Client: The target is a bacterial Fic family protein: MTGQVTGQVQRLLNVIGNDAYSTKELMEILGLRHRQTFRDNYLLPAMEKGLIEMTIPAKPNSSKQKIRKVKNF

The starting design is a 77-residue minibinder: HRLEKLRRLRKVAEEAERGIRAYLRSGDEADLDALYRMIQREEEEDPDDDFETDDFYEALYNAAYSAYLEVKAAQAQ

Predicted complex (target, then binder):
């Protein structure tokens, strides 16, 4: 499935590893200033491909929200 | 509980408004960074986690981003 994801999505996947992270943590690691950039170029594309998920999908704006890789279960 | 929450959020909104105005006047990215940092700090320190509080902070981030777009549009003129 090479070439199915952008380099930005691949960076996001590499950063997350096996843990769940906050938007703040991911933006800091990725060097992003704006939540909109993170959402539009990283989070949403990766979620559309089914590669990552929110831990609290019912509260997308929650300050407690974490992002993690989708597990094959 | 509710009155205390409203007073806290009002104080945060007033601080955010001042930060937005400062950035709009200066066009300086350091002022934008300070604004985002203030919003993030207040969000992290807020004891409430209900939907209204979550949406309030997201609205502040959106307002800061709108100010960014406005400054960038003006600089492109």
């Amino acid at each position: 499935m090479t070439g199915q994801v952008t380099g930005q999505v691949q960076r996001l996947l590499n950063v997350i590893g096996n843990d769940a992270y906050s938007t703040k943590e991911l933006m800091e690691i990725l060097g992003l200033r704006h939540r909109q950039t993170f959402r539009d170029n990283y989070l949403l594309p990766a979620m559309e491909k089914g590669l990552i998920e929110m831990t609290i999908p019912a509260k997308p704006n929650s300050s407690k929200q974490k992002i993690r890789k989708v597990k094959n279960f | 509980h509710r009155l205390e929450k409203l007073r806290r959020l009002r104080k945060v909104a007033e601080e955010a408004e001042r930060g937005i105005r400062a950035y709009l006047r200066s066009g300086d990215e350091a002022d934008l960074d300070a604004l985002y940092r203030m919003i993030q700090r207040e969000e992290e320190e807020d004891p409430d986690d209900d939907f209204e509080t979550d949406d309030f902070y997201e609205a502040l981030y959106n307002a800061a981003y709108s100010a960014y777009l406005e400054v960038k549009a003006a600089q492109a003129q």

How does it sit?

Consultant: Its second and third helices, with the loop between them, meet a basic surface. Binder carboxylates pair with the target's Lys24, Arg33, Arg35 and Arg39, binder tyrosines lie around target His34, and another patch meets the target loop from Lys59 to Ser63. These structures and all the binding effects, however plausible, are computed rather than measured.

Client: The start is our reference. The first step changes binder phenylalanine 51 to tyrosine and glutamate 58 to valine, both in helix 3. Phe51 rests on target Lys59; Glu58 forms salt bridges with target Arg35 and Arg39 and touches Asn61. Gain or loss?

Consultant: A large predicted loss, with no reliable pose. Valine cannot pair with either arginine, a plausible cause, though the added hydroxyl may contribute.

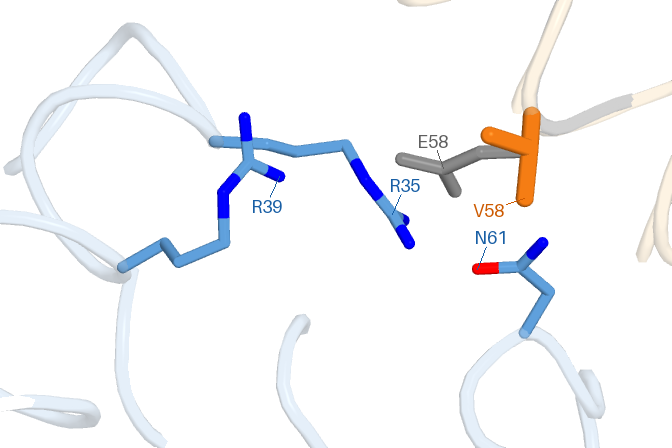
Glutamate 58 to valine on the reference pose, with the old side chain gray, the new one orange, and target Arg35, Arg39 and Asn61 blue. The close-ups each come from a single predicted structure, whose polar contacts are dashed; the text follows the consensus of the predictions, so the two can differ.

Client: Is taking that arginine partner, glutamate 58, to asparagine harmful or helpful alongside alanine 76 to glutamine? Ala76, late in helix 3, has no steady target contact.

Consultant: Very harmful, as modelled, and the binder's placement becomes uncertain. Asparagine is polar but shorter and uncharged, so the lost salt bridges are the likelier explanation.

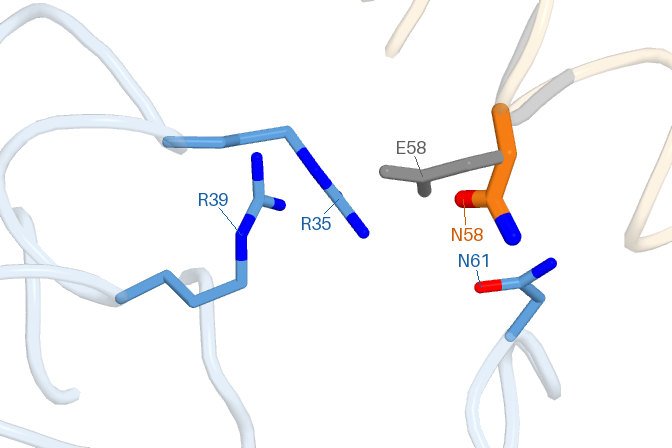
Glutamate 58 to asparagine on the reference pose, with target Arg35, Arg39 and Asn61.

Client: How would glutamate 43 to tyrosine, with phenylalanine 51 to tyrosine, change engagement? Glu43, in helix 2, touches target Ser63, and Phe51 meets target Lys59.

Consultant: It greatly weakens predicted engagement, leaving no dependable arrangement. A ring at 43 may crowd the target loop, but Tyr51 could also be responsible.

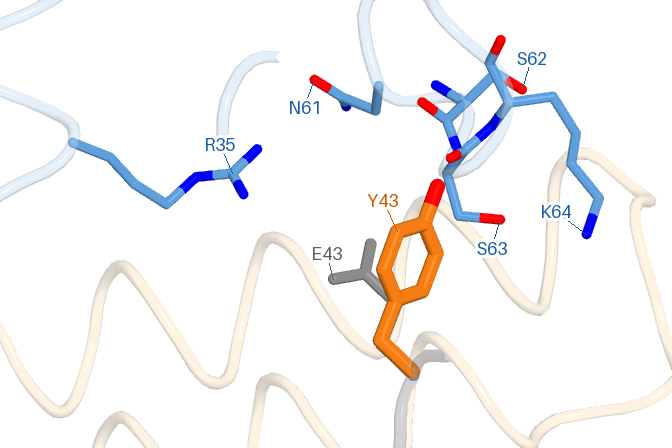
Glutamate 43 to tyrosine on the reference pose, with target Arg35 and Asn61 through Lys64.

Client: Does binding get worse or better with aspartate 55 to asparagine and tyrosine 65 to phenylalanine? In helix 3, Asp55 hydrogen-bonds to target Asn61, and Tyr65 lies against target His34 and Gln36.

Consultant: Far worse, by prediction, with no settled pose. Both mutations roughly preserve shape, suggesting that the charge, the hydroxyl or both matter.

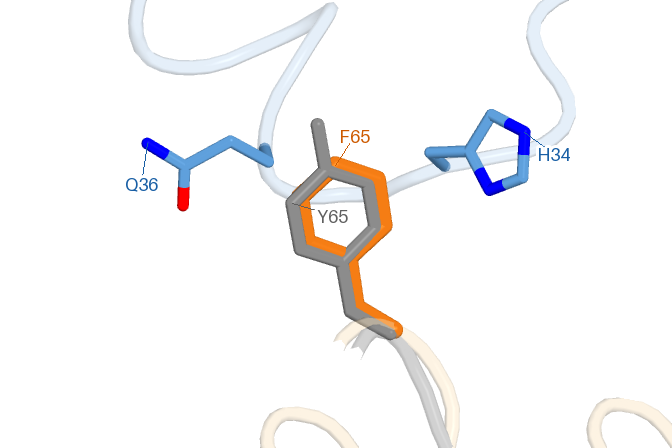
Tyrosine 65 to phenylalanine on the reference pose, with target His34 and Gln36.

Client: Tag glutamate 43 to alanine plus asparagine 62 to aspartate: better, worse or tie. Glu43 touches target Ser63; Asn62, in helix 3, has no steady partner.

Consultant: Better, as computed, and both enter the reference. Ala43 makes a backbone hydrogen bond with target Ser63. Asp62 hydrogen-bonds to target Gln36, and binder Tyr61 gains a backbone hydrogen bond to that same residue. Another carboxylate plausibly suits this basic patch, but neither mutation is tested alone.

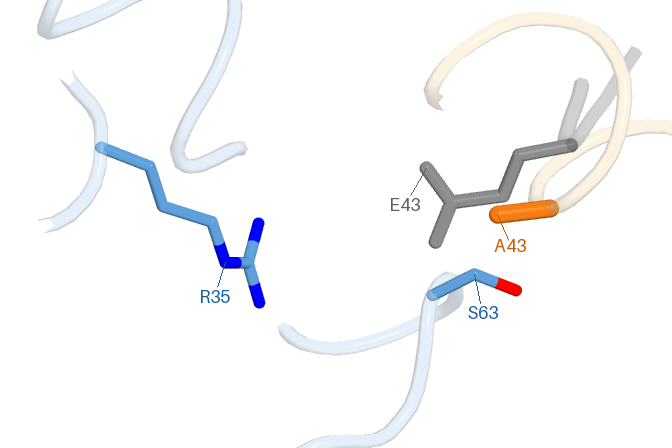
Glutamate 43 to alanine, with target Arg35 and Ser63.

Client: Is aspartate 49 to arginine with tyrosine 68 to phenylalanine a gain or a loss? Asp49, in the binder's loop, holds target Lys59 by a salt bridge and a backbone hydrogen bond, and bonds to target Ser62. Tyr68, in helix 3, leans on target His34.

Consultant: A large expected loss, without a trustworthy pose. Arginine probably repels the lysine, although the missing hydroxyl may also count.

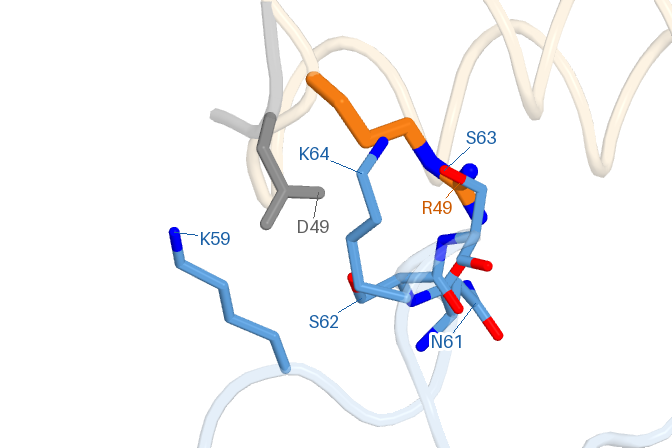
Aspartate 49 to arginine on the reference pose, with target Lys59 and Asn61 through Lys64.

Client: Is tyrosine 65 to leucine, replacing the ring against target His34 and Gln36, harmful or helpful?

Consultant: Very harmful in the prediction, which finds no convincing placement. This mutation stands alone, so hydrophobic bulk apparently cannot replace tyrosine's flat ring and polar tip.

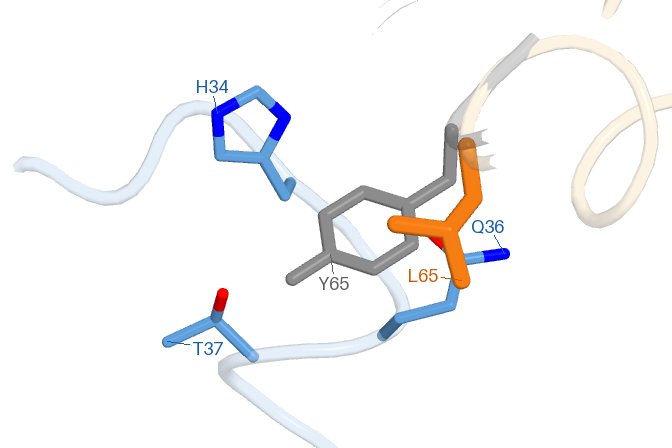
Tyrosine 65 to leucine on the reference pose, with target His34, Gln36 and Thr37.

Client: How would phenylalanine 51 to arginine, replacing the ring on target Lys59, change engagement?

Consultant: It strengthens modelled engagement and joins the reference. Arg51 lies against target Pro60 instead. This spot may suit a flexible polar side chain, but the contacts do not explain why a positive charge is accepted near a lysine.

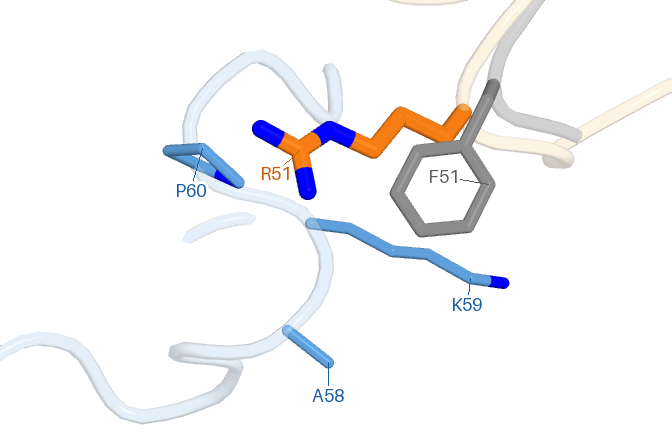
Phenylalanine 51 to arginine, with target Ala58, Lys59 and Pro60.

Client: Is binding worse or better with glutamine 40 to histidine and glutamate 58 to phenylalanine? Gln40, in helix 2, touches target Lys24; Glu58 bridges target Arg35 and Arg39.

Consultant: Far worse, as predicted, with the pose unresolved. Swapping the carboxylate for a bulky ring is the likely problem, though His40 cannot be cleared.

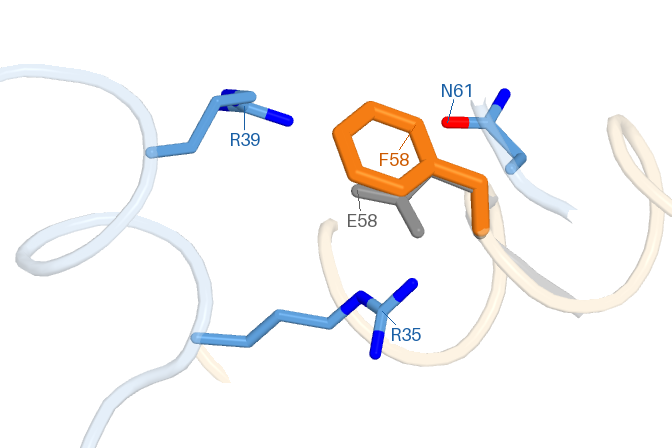
Glutamate 58 to phenylalanine on the reference pose, with target Arg35, Arg39 and Asn61.

Client: Better, worse or tie for aspartate 54 to glutamate? Asp54, in helix 3, sits against target Asn61 and Ser62.

Consultant: Worse, as computed. Glu54 keeps those contacts, reaches target Lys59 and hydrogen-bonds to target Ser62, so the contacts do not explain the decline. Perhaps the longer side chain costs more to hold still.

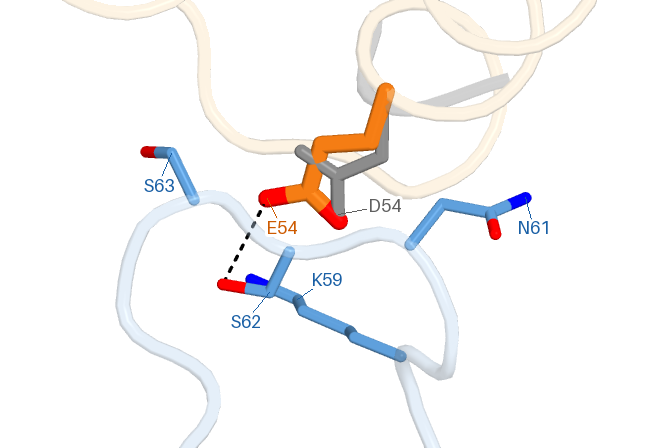
Aspartate 54 to glutamate, with target Lys59, Asn61, Ser62 and Ser63.

Client: Is glutamate 58 to lysine, at the salt bridges to target Arg35 and Arg39, a gain or a loss?

Consultant: A large predicted loss, with no credible pose. Lysine presumably turns attraction into repulsion. This isolates position 58 and fits its other replacements, all of which remove the negative charge.

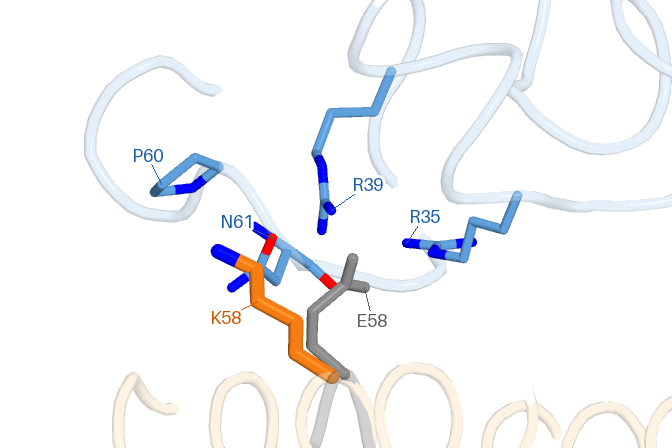
Glutamate 58 to lysine on the reference pose, with target Arg35, Arg39, Pro60 and Asn61.

Client: Are aspartate 33 to histidine and tyrosine 36 to serine, in helix 2, harmful or helpful together? Asp33 pairs with target Arg33. Tyr36 covers target Arg33 and His34, hydrogen-bonding to the latter.

Consultant: Very harmful, as modelled, and no clear placement emerges. A salt bridge and a broad aromatic contact probably disappear together, and their shares cannot be separated.

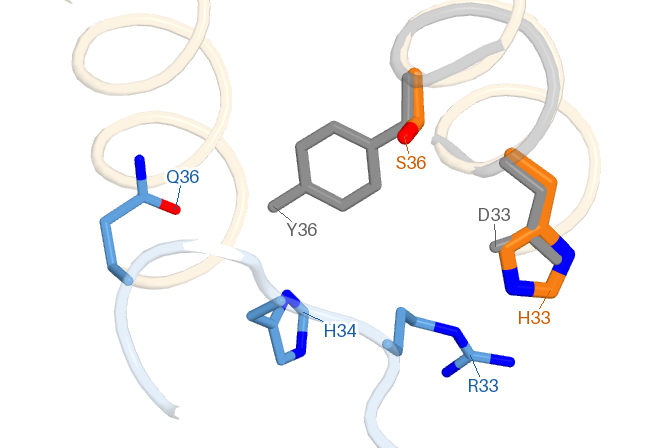
Tyrosine 36 to serine and aspartate 33 to histidine on the reference pose, with target Arg33, His34 and Gln36.

Client: How would tyrosine 23 to phenylalanine and aspartate 62 to asparagine change engagement? Tyr23, in helix 1, lacks steady target contact. Asp62 bonds to target Gln36 and now also pairs with target Arg39.

Consultant: They sharply weaken expected engagement, leaving the pose in doubt. The amide gives up that charge pairing, which probably matters, though Phe23 might affect the binder's fold.

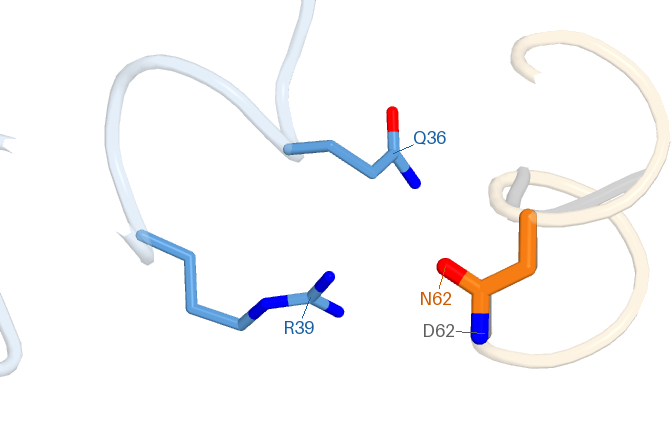
Aspartate 62 to asparagine on the reference pose, with target Gln36 and Arg39.

Client: Does binding get worse or better with aspartate 33 to tyrosine and tyrosine 65 to glutamate? Asp33 pairs with target Arg33; Tyr65 rests on target His34 and Gln36.

Consultant: Far worse, by prediction, without a reliable arrangement. Losing Tyr65 could suffice, judging by the leucine variant, and the missing salt bridge may add to it.

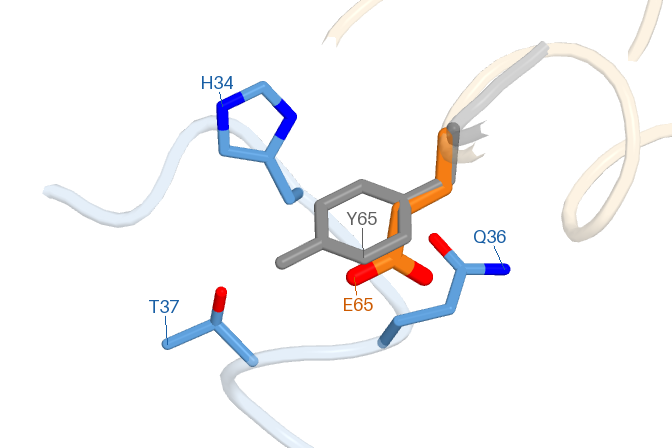
Tyrosine 65 to glutamate on the reference pose, with target His34, Gln36 and Thr37.

Client: Tag glutamate 29 to leucine plus aspartate 54 to asparagine: better, worse or tie. Glu29, in helix 2, lies along target Arg33 in a salt bridge; Asp54 touches target Asn61 and Ser62.

Consultant: Better, as computed, so the reference takes both. Leu29 still rests on the arginine without the salt bridge, and Asn54 keeps the same neighbours. Leucine may suit arginine's hydrocarbon stem, while asparagine preserves aspartate's short reach. Either could supply the gain.

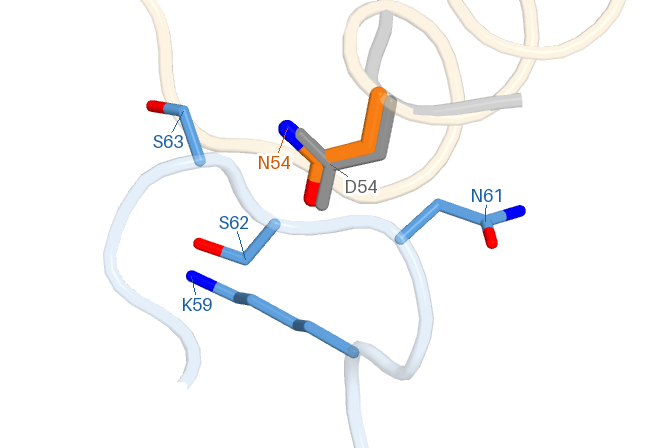
Aspartate 54 to asparagine, with target Lys59, Asn61, Ser62 and Ser63.

Client: Gain or loss for leucine 29 to glutamine with aspartate 55 to glutamine? Leu29 touches target Arg33, and Asp55 hydrogen-bonds to target Asn61.

Consultant: A large predicted loss, with uncertain placement. Both variants lacking Asp55 fare badly, hinting that its short carboxylate matters, but each carries another mutation.

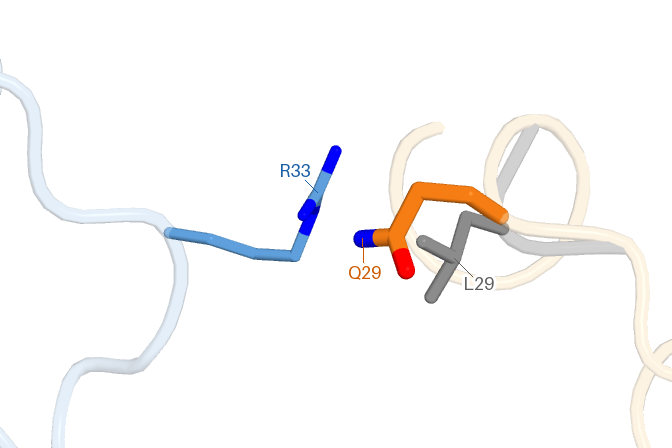
Leucine 29 to glutamine on the reference pose, with target Arg33.

Client: Is arginine 51 to asparagine harmful or helpful? In the current reference, Arg51 only grazes target Ala58.

Consultant: Helpful, as modelled, and it is kept. Asn51 hydrogen-bonds to the backbone of target Ala58. A short amide seemingly offers a defined contact where the long arginine makes little.

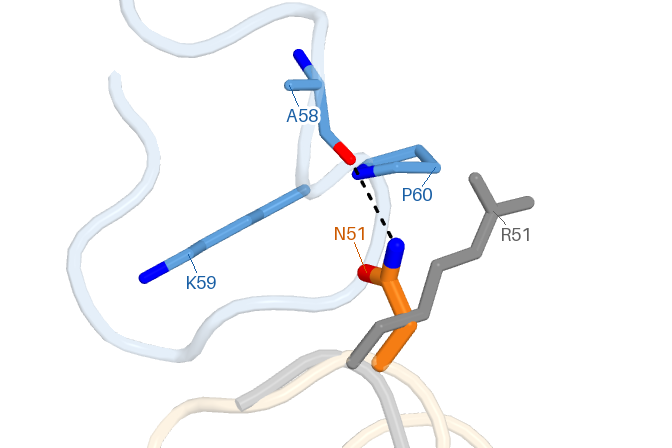
Arginine 51 to asparagine, with target Ala58, Lys59 and Pro60.

Client: Which design is best overall?

Consultant: The one carrying Leu29, Ala43, Asn51, Asn54 and Asp62. It ranks far above the start, with a confidently predicted interface: HRLEKLRRLRKVAEEAERGIRAYLRSGDLADLDALYRMIQREAEEDPDDDNETNDFYEALYDAAYSAYLEVKAAQAQ

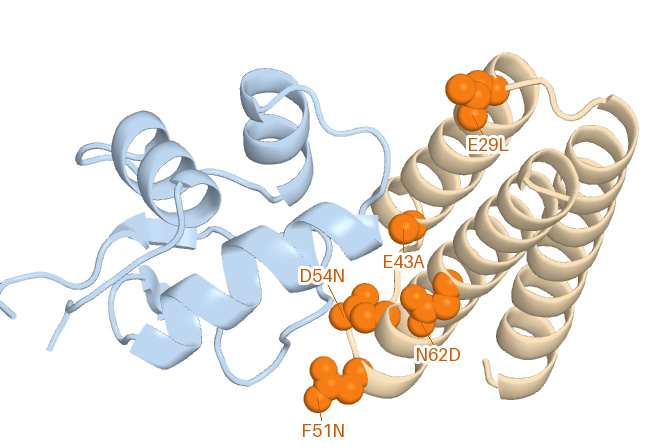
The whole final complex, with the target pale blue, the binder pale orange and side chains that differ from the start as orange spheres.

Client: What does this target want from a binder?

Consultant: The predictions favor carboxylates facing its basic residues: most clearly binder Glu58 at target Arg35 and Arg39, and probably Asp62 at target Arg39, Asp49 at target Lys59 and Asp33 at target Arg33. They favor tyrosines around target His34, with the firmest evidence for binder Tyr65 and less direct support for Tyr36 and Tyr68.

Along the target loop from Ala58 to Ser63, they lean toward short binder side chains: polar Asn51, Asn54 and Asp55, and small Ala43. Binder position 29 accepts leucine in place of a salt bridge. They argue against removing the charge at binder position 58, replacing Tyr65 or lengthening position 54 to glutamate, even though that adds contacts.